The surface considered here lies on a Transducin/WD40 repeat-like superfamily protein from flowering plants (Mesangiospermae), and comprises strands, a short helical segment and the loops around them. The sequence used may represent only one domain.

Target: MRPPTARGSCSAGRLPHSPSAPSPPAPRGSGSATSSSREEFDTYDPKENSSLLPYLRKRSEIIEIVGARDIIFALSQLGVCAAFSRVTNQRICFLNGSPDEVIRSLFYNKNNDSLITVSVYGSENFSALRCRTTRIEYIRRGKPDAGFPLFETESLRWPGFVEFDDVNGKVLTYSAQDSTYKVFDLKNYTLLYTISDKDVQEIKI

Starting minibinder, 74 residues: MRVIVEVERIDRKTGDVLTVIREVPDEETANDILNVIYVQYLARPEYNYIVNIRIIDDDGRERELVFRFRHKDN

All structures and effects on binding described here were computed, not measured. Each variant was built from, and compared with, the best design up to that point, termed the reference.

The first variant combined E28R, in the binder's helix, with E64T, in its fourth strand. The starting design could not be placed reliably on the target, so its residues had no assignable contacts. Computed scoring put the variant level with the reference. Its placement was also uncertain, and neither change was kept.

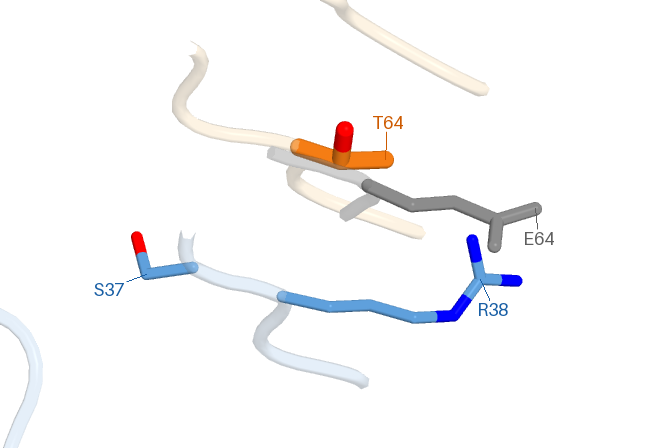
E64T is shown with target S37 and R38, with the old side chain gray, the new one orange and target residues blue. Each close-up shows one of several predicted models, with close polar atoms joined by dashes; the text follows the consensus of the predictions, so the two can differ.

N35W replaced a small amide in the helix, and R44N removed a positive charge from the following loop. In silico, the pair was predicted to lower affinity. No dependable binding mode emerged to explain the decline.

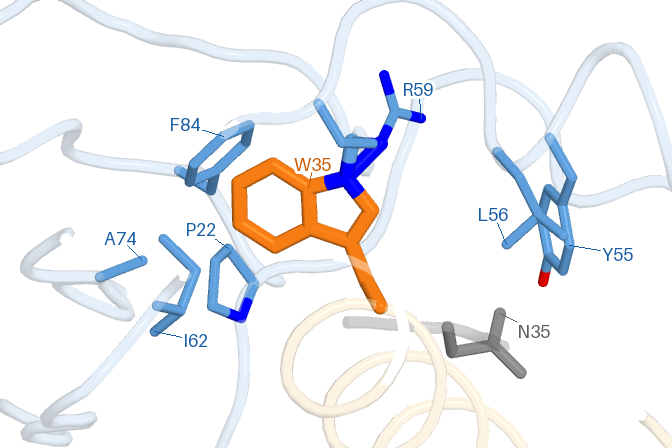
N35W is shown with target residues including Y55, L56 and R59.

N35M and A43I made two helix positions more hydrophobic. This variant was expected to bind less tightly than the reference. Its contacts were likewise undefined, and the loss could not be assigned to either change.

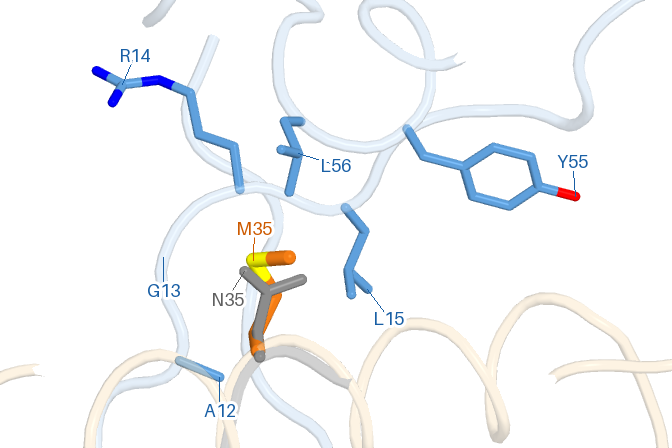
N35M is shown near target R14, L15, Y55 and L56, with the old binder laid onto the new pose.

E28A and N31E moved a negative charge about one turn along the helix. The variant's modelled binding paralleled that of the reference. The complex remained unresolved, and the starting design was retained.

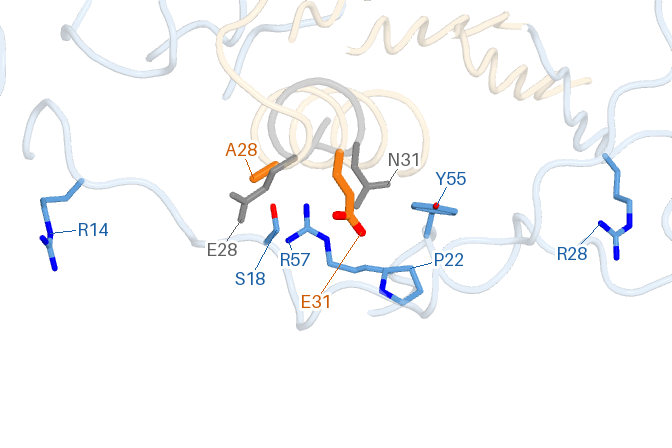
E28A and N31E are shown with target residues including R14, Y55 and R57.

N35W was next paired with L65Y, in the fourth strand. Computed scoring placed this combination below the reference, again without a trustworthy structure. Every variant lacking binder N35 had so far fared worse, hinting that the asparagine mattered, although each carried a second change.

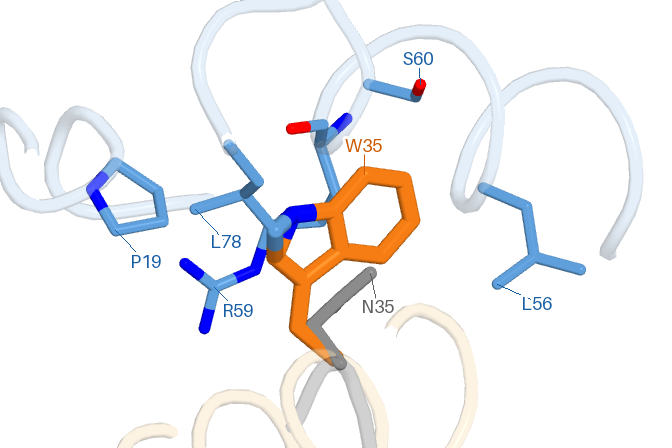
N35W is shown near target L56, R59, S60 and L78, with the old binder laid onto the new pose.

I37V shortened a helix side chain, whose contacts were unknown, by one carbon. In silico, it raised predicted affinity greatly, and the variant became the reference. The binder now adopted a well-defined position, with V37 resting against target P99. Valine plausibly let the proline ring settle against the helix where isoleucine had been too bulky, although the uncertain starting structure left this an inference.

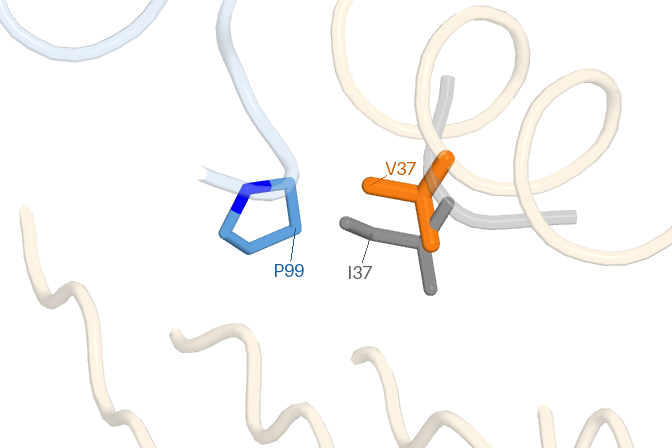
I37V is shown with target P99.

V7I and D11N altered the first strand, where V7 touched target P99 and D11 had no stable partner. The variant was expected to bind about as well as the reference and was not kept. The binder shifted: I7 reached target D100 as well as P99, binder R22 exchanged target S123 for Y121 and a salt bridge to D100, and binder I33 left target G122. These gains and losses may have cancelled.

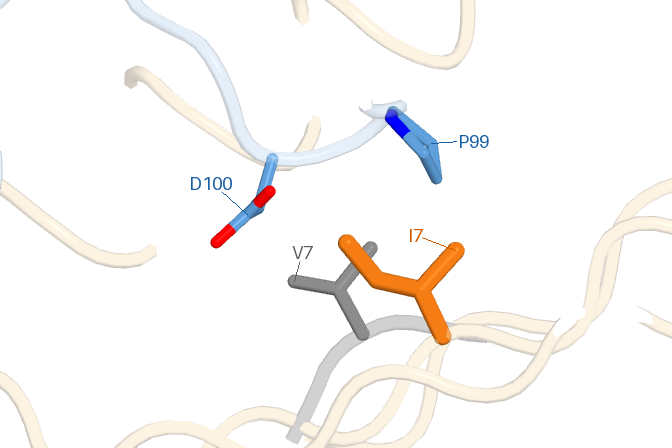
V7I is shown with target P99 and D100.

V39E replaced a helix valine lying against target L78 and V80, while N52T altered a third-strand residue with no persistent target contact. The variant's predicted binding far outperformed the reference, and both changes were carried forward. Binder E39 preserved the valine's contacts, reached target R59, and hydrogen-bonded to target S76 and to both the side chain and backbone of S60. Binder L42 also met target R59, while binder Y38 lost target R57. Glutamate probably suited this site because its carbon stem covered the nonpolar residues while its carboxylate reached the donors beyond, though its effect was not separated from that of N52T.

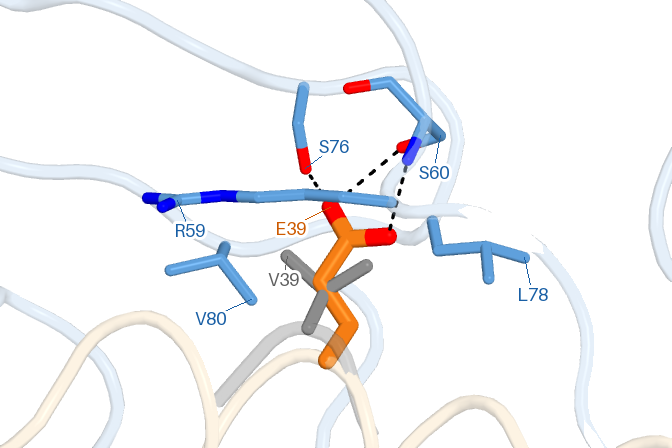
V39E is shown with target R59, S60, S76, L78 and V80.

E39M exchanged that glutamate for a nonpolar residue of similar length, and E46V altered a loop residue that only grazed target F94. Computed scoring placed the variant far below the reference, and the binding mode became uncertain. Methionine, like valine, could not reproduce the carboxylate's hydrogen bonds, a likely reason for the loss, although E46V may have contributed.

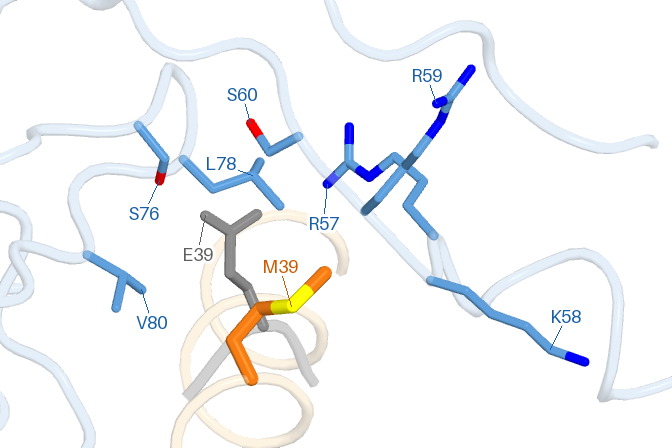
E39M is shown with target residues including S60, S76, L78 and V80.

Y41T shortened a helix tyrosine that hydrogen-bonded to target T43. It was accompanied by R63W in the fourth strand, where the arginine touched target P27, formed a salt bridge with target E39 and hydrogen-bonded to target Y55. In silico, the pair was predicted to lower affinity sharply. The binder could no longer be placed reliably, perhaps because polar anchors had been removed at two sites at once.

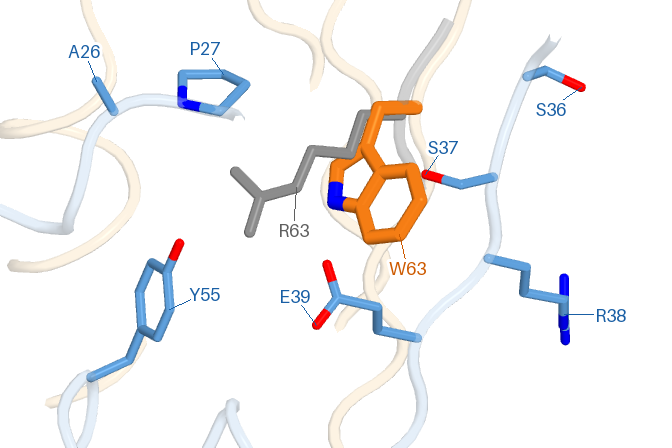
R63W is shown near target P27, E39 and Y55, with the variant laid onto the earlier design's pose.

D11N was then made alone, at the first-strand position that lacked a stable partner. The variant was expected to bind as well as the reference and was not adopted. Asparagine also made no lasting contact, suggesting that the charge here mattered little.

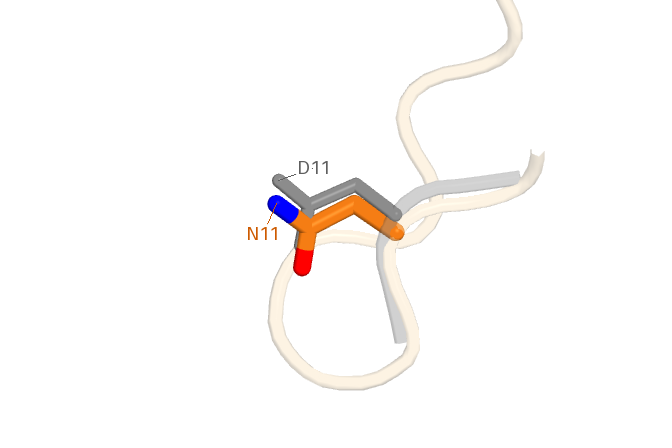
D11N is shown, with no target residue near enough to be drawn.

L34F enlarged a helix leucine seated against target Y55 and L56, and H71V altered a loop residue that brushed target Y44. The variant's modelled binding fell far short of the reference. V71 still brushed Y44, but F34 held no steady contact. Binder D32 lost its salt bridge to target R57, and binder N35 its hydrogen bonds to the backbone of target Y55 and R57. New contacts from binder Y38 and F67, to target R57 and P24 respectively, did not compensate. The ring probably failed to fit the leucine's space and disturbed its neighbours, though L34F was not tested alone.

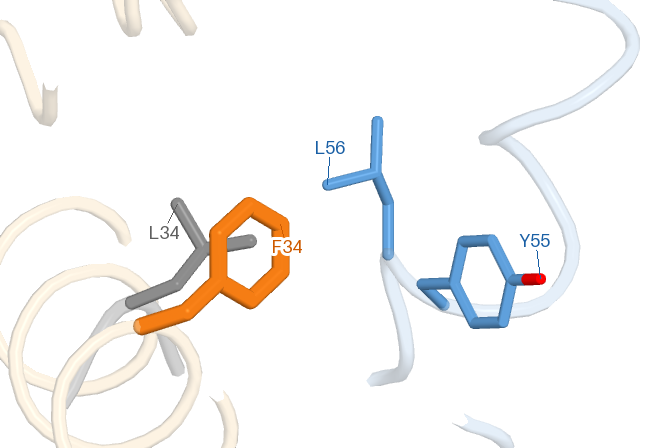
L34F is shown with target Y55 and L56.

R68H altered a fourth-strand arginine that formed a salt bridge with target E40 but lay near the like-charged target R38. It also touched target D42 and paired through its backbone with target F41 and T43. Computed scoring put the variant level with the reference, which was retained. Histidine kept the backbone pairing and D42 contact and hydrogen-bonded to E40, while binder R9 lost contact with target P99. Relief of repulsion may have offset the missing salt bridge.

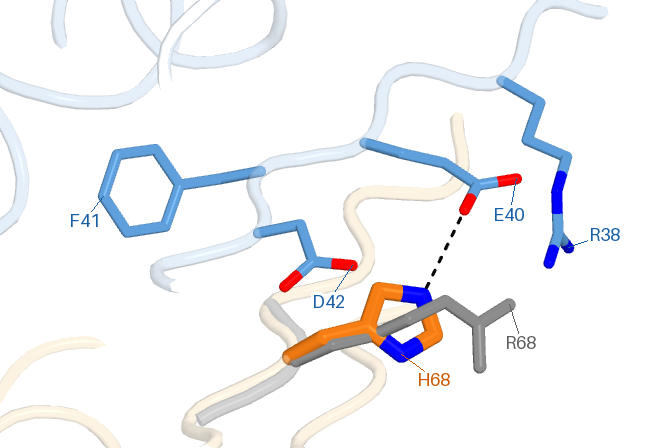
R68H is shown with target R38, E40, F41 and D42.

V20L lengthened a second-strand valine touching target P99 and S123. R61Y replaced a fourth-strand arginine that touched target A33 and hydrogen-bonded to the backbone of target S32. In silico, the pair raised predicted affinity, and both changes were kept. L20 lay against target P99 and D100, and Y61 against target R28 and S35, while binder R9 ceased to touch P99. Better packing at either site could have accounted for the gain.

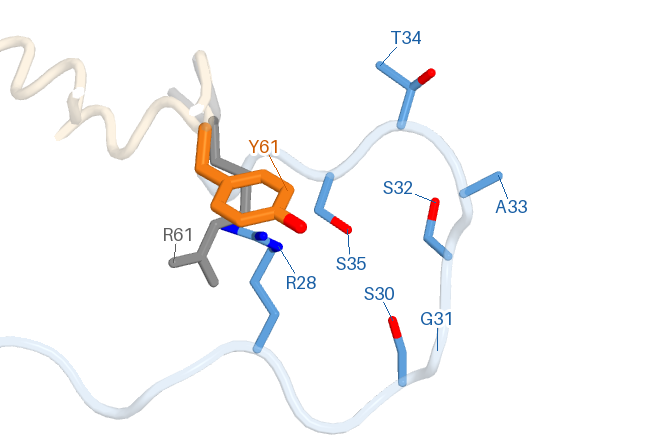
R61Y is shown with target residues including R28, S32, A33 and S35.

N35W was made alone, replacing the helix asparagine that lay against target R57 and hydrogen-bonded to the backbone of target Y55 and R57. The variant was expected to bind far less tightly than the reference, and it had no well-defined binding mode. A compact amide appeared to suit this stretch of backbone in a way that a bulky, largely nonpolar side chain could not, consistent with the earlier tryptophan and methionine variants.

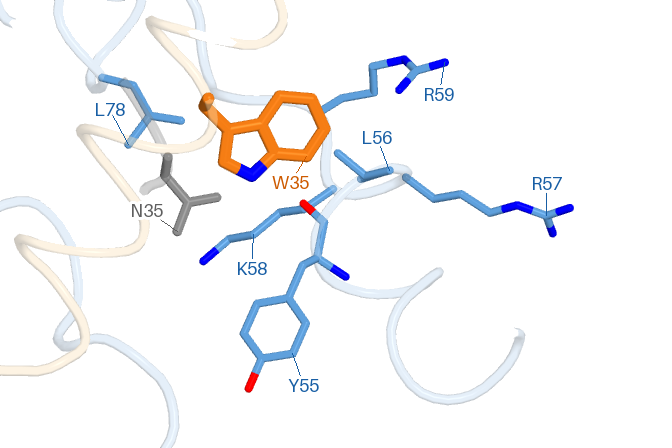
N35W is shown with target residues including Y55, L56 and R57.

The best design carried V20L, I37V, V39E, N52T and R61Y. It was predicted to bind far better than the starting design, through a confidently modelled interface.

Final design: MRVIVEVERIDRKTGDVLTLIREVPDEETANDILNVVYEQYLARPEYNYIVTIRIIDDDGYERELVFRFRHKDN

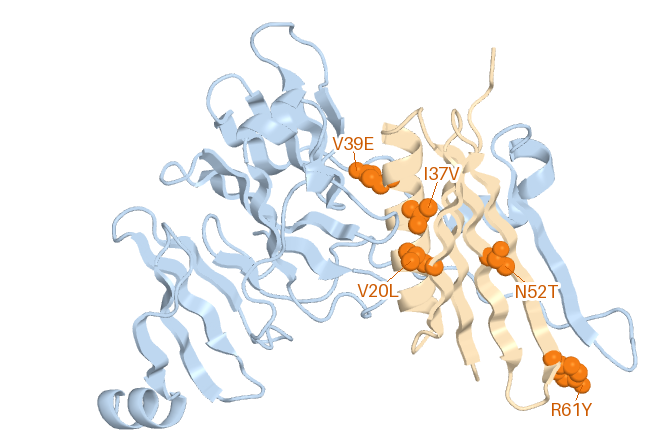
The final complex is shown with the target pale blue, the binder pale orange and side chains that differ from the start as orange spheres.

Overall, the predictions favored a binder that engaged this target through both its helix and its fourth strand. On the helix, the clearest preferences were a small hydrophobic valine at 37, against target P99, and a compact amide at 35, bonded to the backbone of target Y55 and R57. Paired changes also supported glutamate at 39, reaching target S60 and S76, and leucine at 34, against target Y55 and L56. Aliphatic residues at binder positions 7 and 20 added to the packing around P99.

The fourth strand paired through its backbone with the target segment from S37 to T43. Favored designs had tyrosine at 61 and arginine at 63, together with tyrosine at helix position 41, although none of these was tested singly. Binder positions 11 and 68 tolerated the replacements tried. The predictions argued against adding bulk at 34, 35 or 37, and against trading the polar contacts at 39 or 63 for hydrophobic surface.